Student: The target is a PIN domain-containing protein from an unclassified Devosia: MIVIDSSVALQWVLPEPDGERSRSYLGAPDTTAPDIILIEVANVLAKKVRADQMTADEAKVALSIVQDGIGRVAESAPLVHRSLELSVQLSHPVYDCVFLACAERHGRLATRDAPFIRRLTERGFGHLLEPTL

The starting binder is a nanobody: QVQLQESGGGLVQAGGSLRLSCAASGSIGILIFMGWYRQAPGKQRELVAHSTIFGLTEYADSVKGRFTISRDNAKNTVYLQMNSLKPEDTAVYYCNANIFRKGQPAEDYWGQGTQVTVSS

Computed backbone of the complex, before any changes:
Amino acid sequence: MIVIDSSVALQWVLPEPDGERSRSYLGAPDTTAPDIILIEVANVLAKKVRADQMTADEAKVALSIVQDGIGRVAESAPLVHRSLELSVQLSHPVYDCVFLACAERHGRLATRDAPFIRRLTERGFGHLLEPTL
Amino acid sequence: QVQLQESGGGLVQAGGSLRLSCAASGSIGILIFMGWYRQAPGKQRELVAHSTIFGLTEYADSVKGRFTISRDNAKNTVYLQMNSLKPEDTAVYYCNANIFRKGQPAEDYWGQGTQVTVSS
Repeated sequence: MIVIDSSVALQWVLPEPDGERSRSYLGAPDTTAPDIILIEVANVLAKKVRADQMTADEAKVALSIVQDGIGRVAESAPLVHRSLELSVQLSHPVYDCVFLACAERHGRLATRDAPFIRRLTERGFGHLLEPTL
Repeated sequence: QVQLQESGGGLVQAGGSLRLSCAASGSIGILIFMGWYRQAPGKQRELVAHSTIFGLTEYADSVKGRFTISRDNAKNTVYLQMNSLKPEDTAVYYCNANIFRKGQPAEDYWGQGTQVTVSS
């Protein structure tokens, strides 16, 4: 399976010039993500609403598209201990490492987070990255 | 099944204007993106403009300030206002819609294309 993070899922509903590869994962049945992804997406959408860039109703629709667009949402709680170990090992925030822990169980991580990609590659975790992003 | 009906192409002199429209019909899910691509002879198809269901827009650099995309969600219709047209805007313009239905991968649909010709 392919683990989706919020950097990919946000491009399903918020346009960027190079977002076409991220949009190819929308609705794909072989995708998964830890459920914290929904909180991360909701936080970004809430910021858009506060900045008058979206209405509250539009943000609700966008969140529903993201939720429906992921093949299987996994529980984050079982990943917490491994995520802490990875965060310490990588000197990187636990919020990103939960997606890596999910990838260790379920397959490769599709992400657009360039700093995280560099950290993973430098520390020998590049094999857990989906190469087409 | 989804169909895209384009209209508004034609021949126009440089500096002129055209307005393209595209209406989606059929078994429509969520039209997340609607917009326009173009293909000139001997060139690759390129994005001109997209509009999301939320009114957010994306333009190719070559058309910024001259073209304006707008969208009527109630009619499932997208418009492209093309001002200050140049000979290099000559192309076939294709309507594109990206459609999501729960339980299915998102799909792209394409119109048959409409010719825009800008004479010097």

Where do they meet?

Tutor: Numbering each chain sequentially, binder F33, T52 and L56 gather around target loop residue P15. Binder F54, F100 and K102 lie along the target's helical stretch from E58 to G69. Structures and binding changes alike are computed, with no measurement to confirm them.

Student: The first candidate is N98L in CDR3, where asparagine has no steady target contact. Is it predicted to bind less or more avidly than the start?

Tutor: More avidly, so it carries forward. Leucine rests against target R23, probably covering the hydrocarbon part of that side chain.

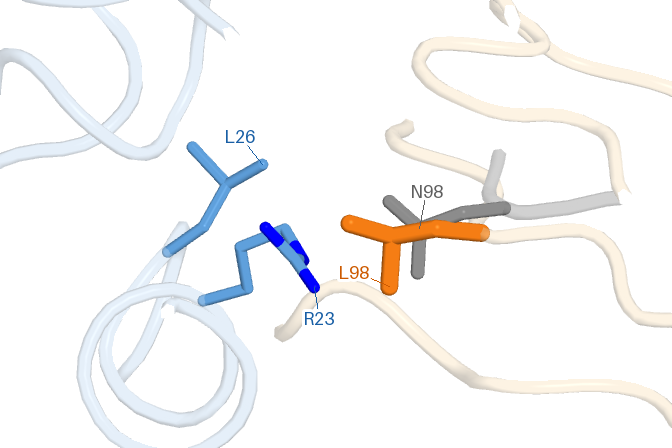
N98L near target R23 and L26, with the old side chain gray, the new one orange and target residues blue. Dashes in these pictures mark polar contacts in a single prediction; some don't hold up in repeat predictions, and the text doesn't count them.

Student: In CDR2, L56 touches target P15. Does L56T push predicted affinity up or down?

Tutor: Neither, it seems, so leucine stays. Threonine has no steady contact, suggesting that leucine's contribution is modest.

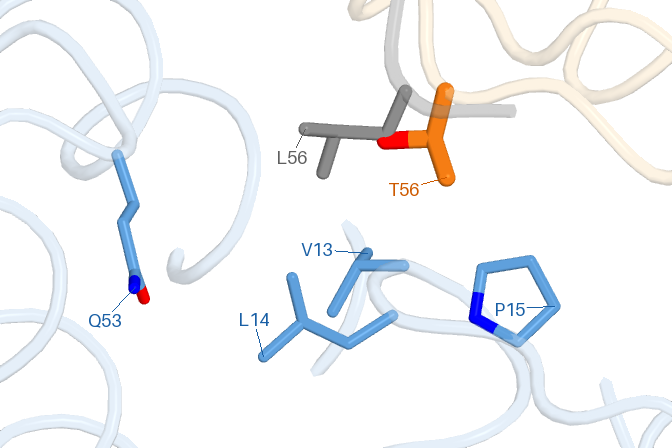
L56T near target L14 and P15.

Student: In CDR1, I32 meets target I65. Would I32V improve on the best design so far?

Tutor: No, the prediction is a lateral change, and isoleucine stays. Valine meets target L26 instead, perhaps trading one hydrophobic contact for another.

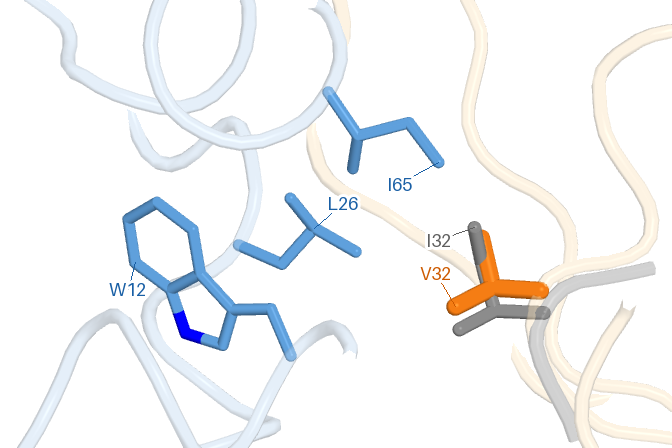
I32V near target W12, L26 and I65.

Student: Next come F33M, F54L and F100L. On the target, the first phenylalanine touches P15 and R23, the second M54, E58, V61 and A62, and the third L26, I65, D68 and G69. Is predicted binding weaker or stronger?

Tutor: Far weaker, so all are dropped. No reliable binding arrangement emerges. Removing three rings may cost too much packing, but no single substitution can be blamed.

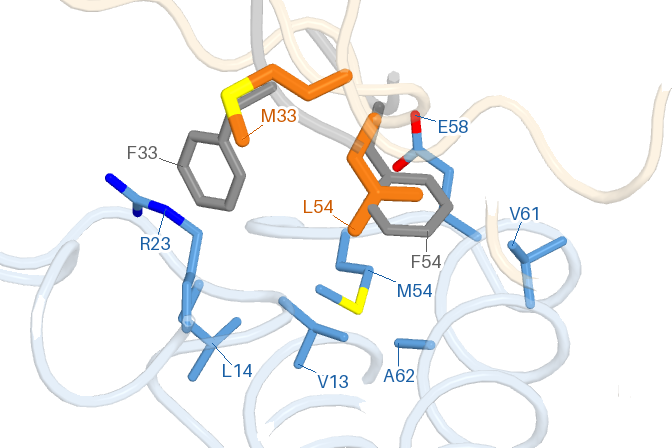
F54L and F33M near target V13, R23, M54 and V61.

Student: What about I32V, F54L and F100I, changing two of those rings and a neighbour of target I65? Does affinity rise or fall?

Tutor: It is predicted to fall sharply, so none is kept. The binder's placement is uncertain. Since I32V alone is tolerated, suspicion falls on the phenylalanine replacements.

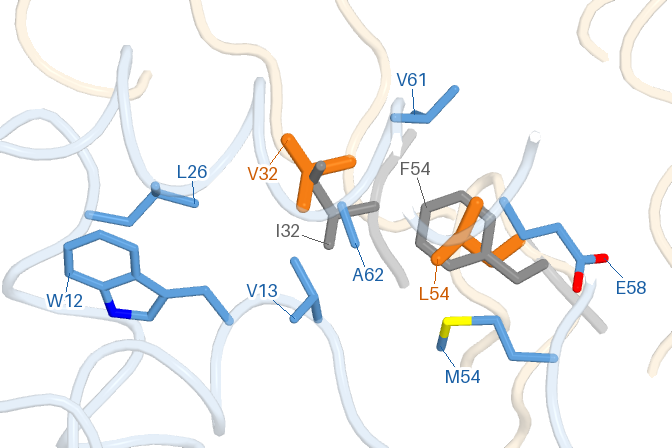
F54L and I32V near target W12, L26, M54 and V61.

Student: In CDR3, P105 only grazes the target loop from L26 to P29. Would P105T be an improvement?

Tutor: No, predicted binding is similar, and proline stays. Threonine contacts target A28 and forms a backbone-to-backbone hydrogen bond with G27. Losing proline's rigidity may offset those gains.

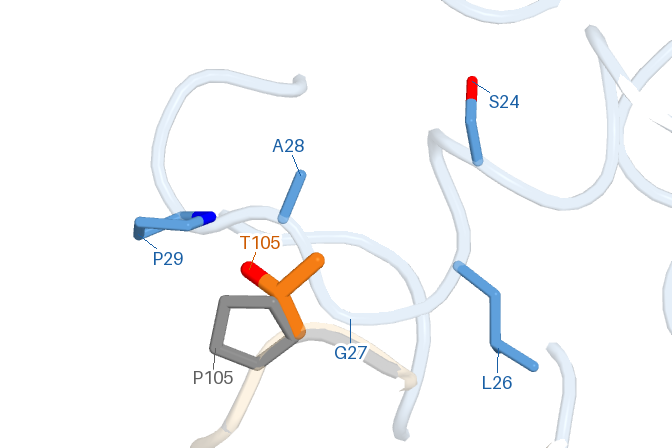
P105T near target G27 and A28.

Student: Binder K102 forms a salt bridge with target D68, Q104 brushes target G27, and A106 touches target L26, their backbones hydrogen-bonded. Does combining K102H, Q104N and A106Y loosen or tighten binding?

Tutor: It greatly loosens predicted binding, so the set is discarded. With no dependable placement, a lost salt bridge and crowding by tyrosine are only possibilities.

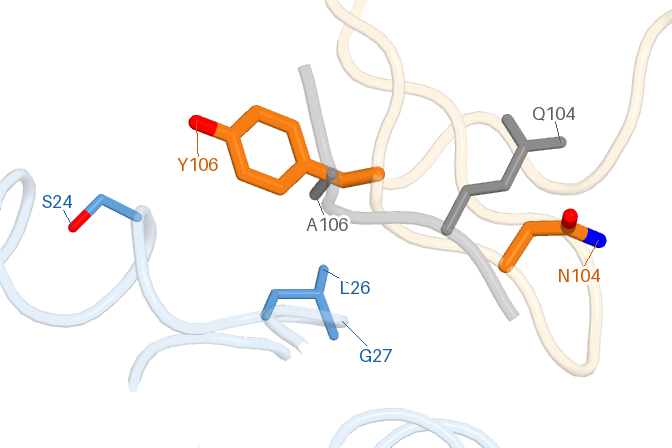
A106Y and Q104N near target S24, L26 and G27.

Student: Back at the leucine beside target P15, does L56W move affinity up or down?

Tutor: Neither, as modelled, and leucine remains. Tryptophan reaches target L14 and K48 but leaves P15, so its bulk seems merely to relocate the contact.

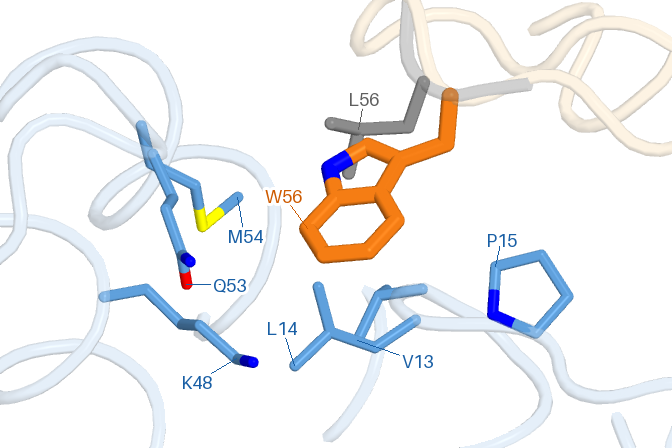
L56W near target L14, P15 and K48.

Student: Would I32K, at the residue touching target I65, give a better binder?

Tutor: No, a large predicted setback, so isoleucine stays. Lysine touches target L26 and I65, and placing a charge among those hydrophobic side chains is probably costly. Binder F100 loses target I65, but that also happens with the tolerated valine.

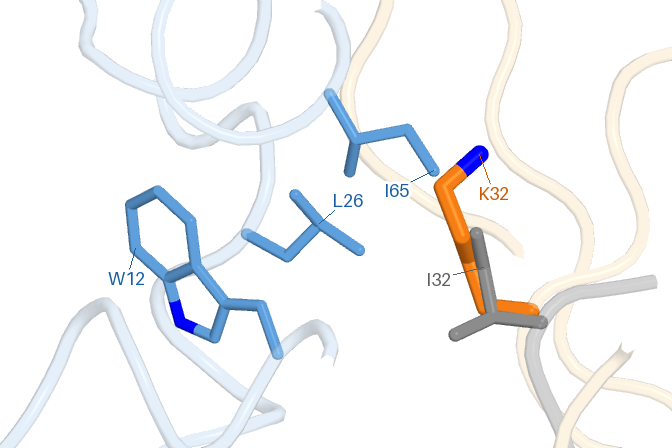
I32K near target W12, L26 and I65.

Student: Binder F54 lies against target M54, E58, V61 and A62. Is the F54T candidate expected to bind less or more avidly?

Tutor: About equally, so phenylalanine stays. Threonine keeps target M54 and hydrogen-bonds to the backbone of target V13, while binder I53 reaches target V61. These gains may compensate for the missing ring and several contacts lost elsewhere.

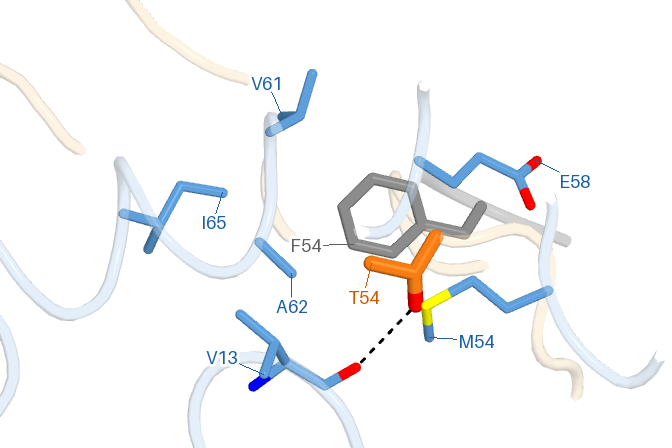
F54T near target V13, M54 and V61.

Student: Next door in CDR2, G55 has no lasting target contact. Which way does G55H push predicted affinity?

Tutor: Up, and it joins N98L in the best design so far. Histidine has no lasting contact either, so the contacts don't explain the gain.

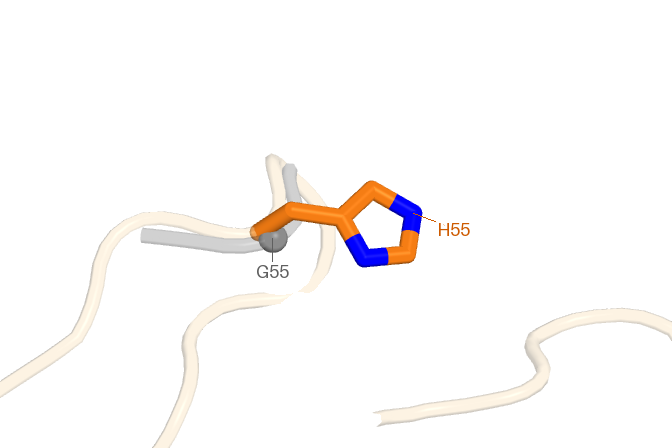
G55H, with no target residue close enough to draw.

Student: Binder G29 lacks a steady partner, T52 touches target P15, and L56 now touches target P15 and M54. Would G29S, T52N and L56M together be an improvement?

Tutor: Yes, a predicted improvement, and all three carry forward. S29 still lacks a partner, N52 hydrogen-bonds to the backbone of target V13, and M56 spans target L14, P15 and M54. Binder F33 also gains target V13 and L14. A closer fit around this loop may be responsible, though the credit belongs to the set.

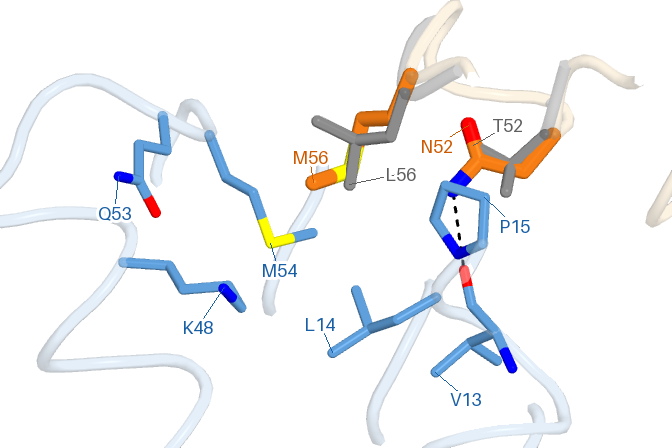
L56M and T52N near target V13, L14, P15 and M54.

Student: F54Y adds a hydroxyl to the ring lying against target M54, E58, V61 and A62. Is binding weaker or stronger?

Tutor: Much weaker in the prediction, so it is dropped. Tyrosine hydrogen-bonds to the backbone of target A62 but loses V61. That bond may not repay the cost of burying the hydroxyl and disturbing the packing.

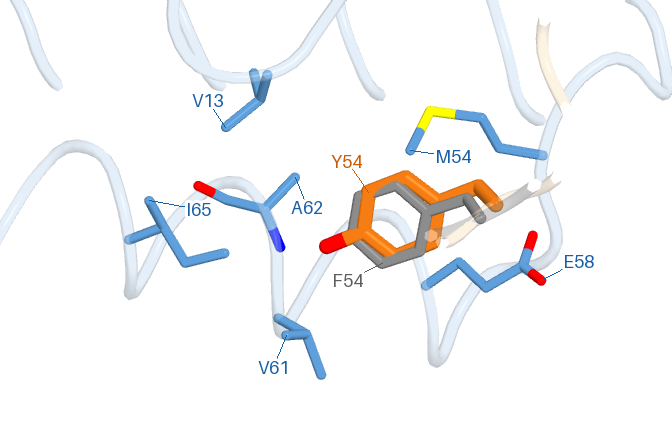
F54Y near target M54, E58, V61 and A62.

Student: Binder M56 spans target L14, P15 and M54. Does M56V raise or lower computed affinity?

Tutor: It lowers it, so methionine stays. Valine keeps only target P15, probably lacking the reach for the others, and binder F33 loses target V13 and L14.

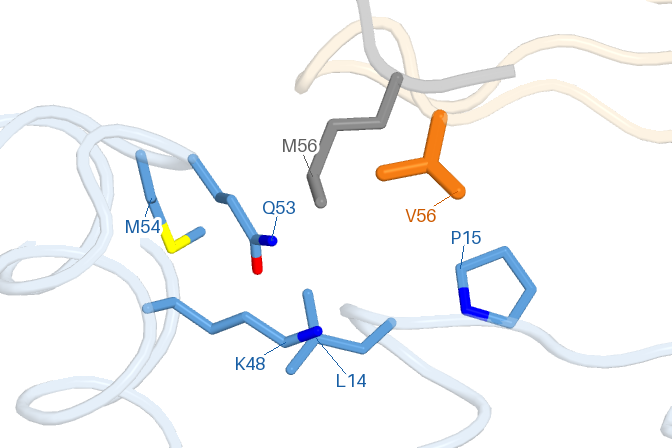
M56V near target L14, P15 and M54.

Student: F54Y, L98G and F100I alter both rings on the target's helical stretch and the leucine on target R23. Would that candidate beat the best design so far?

Tutor: No, it is a major predicted setback and is set aside. Its contacts cannot be assigned reliably. F54Y is already damaging alone, so the part played by the other two is unclear.

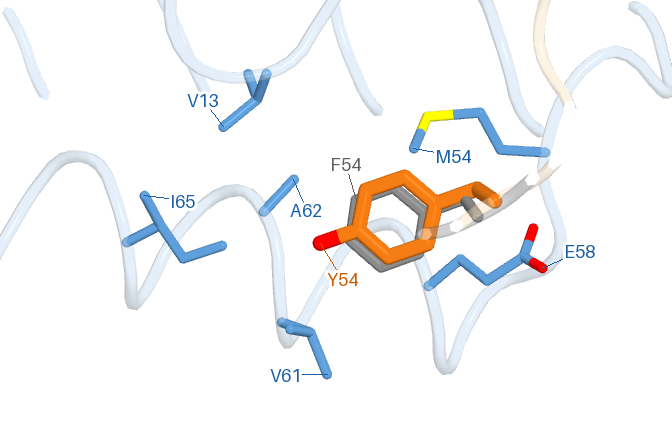
F54Y near target V13, M54, V61 and A62.

Student: Binder I32 now just skims target W12, L26 and I65, the binder's own E58 touches target P15, and A106 holds target L26. With I32L, E58D and A106Q, is predicted binding less or more avid?

Tutor: About equally avid, so none is adopted. L32 meets target I65, D58 keeps target P15, and Q106 adds target S24 while preserving the backbone bond to L26. The main interactions seem to survive.

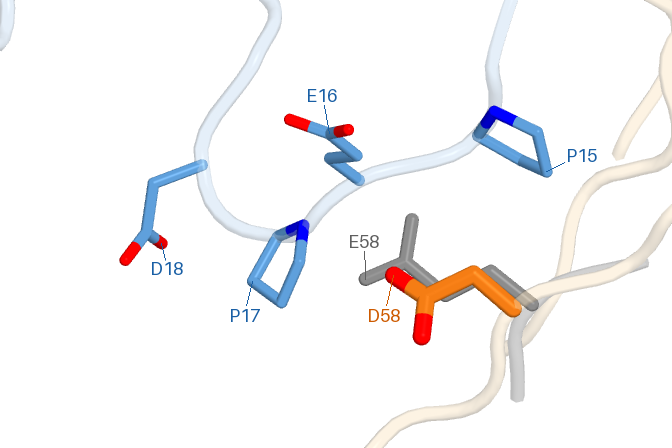
Binder substitution E58D near target P15, E16, P17 and D18.

Student: And F54I, replacing the ring against target M54, E58, V61 and A62? Does predicted affinity go up or down?

Tutor: Far down, so phenylalanine stays. Isoleucine keeps only target E58 and V61, and binder F33 and M56 lose contacts too. It plausibly gives up the ring's coverage without offering threonine's compensating hydrogen bond.

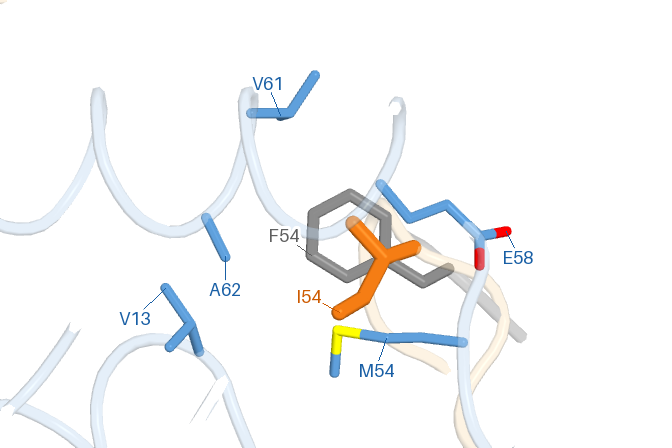
F54I near target M54, E58, V61 and A62.

Student: Which design is best overall?

Tutor: The one carrying G29S, T52N, G55H, L56M and N98L, predicted to bind far better than the start, with a confidently modelled interface: QVQLQESGGGLVQAGGSLRLSCAASGSISILIFMGWYRQAPGKQRELVAHSNIFHMTEYADSVKGRFTISRDNAKNTVYLQMNSLKPEDTAVYYCNALIFRKGQPAEDYWGQGTQVTVSS

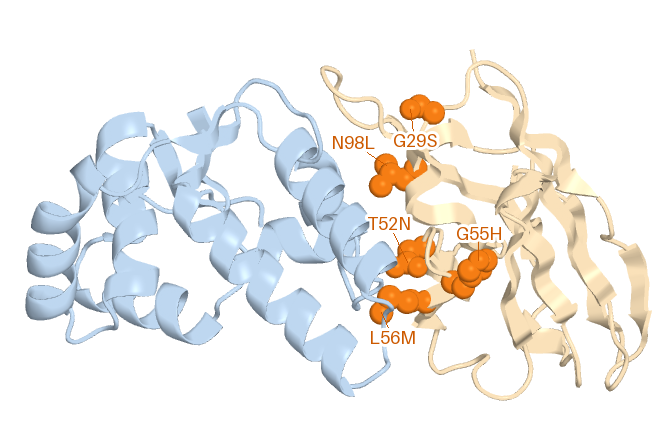
The final complex, with the target pale blue, the binder pale orange and side chains that differ from the start as orange spheres.

Student: So what does this target want from a binder?

Tutor: The predictions favor hydrophobic coverage with a few well-placed polar bonds. On the target's helical stretch, that means binder F54 and F100, with I30 against target I65. Around the target's V13 to P15 segment, they favor the binder's aromatic F33, hydrogen-bonding N52 and long, flexible M56. Binder L98 helps beside target R23, and H55 helps for reasons unknown.

The modelled interface also keeps binder Y37 hydrogen-bonded to target E20, K102 paired with target D68, and the backbone of A106 bonded to target L26. Their individual worth is not isolated, nor is that of binder I30, F33, N52 or F100.

The predictions disfavor lysine at binder position 32, shortening M56 to valine, and replacing several interface rings at once. Position 54 is particular: threonine is tolerated, but tyrosine and isoleucine fare badly, so resemblance to phenylalanine is a poor guide there.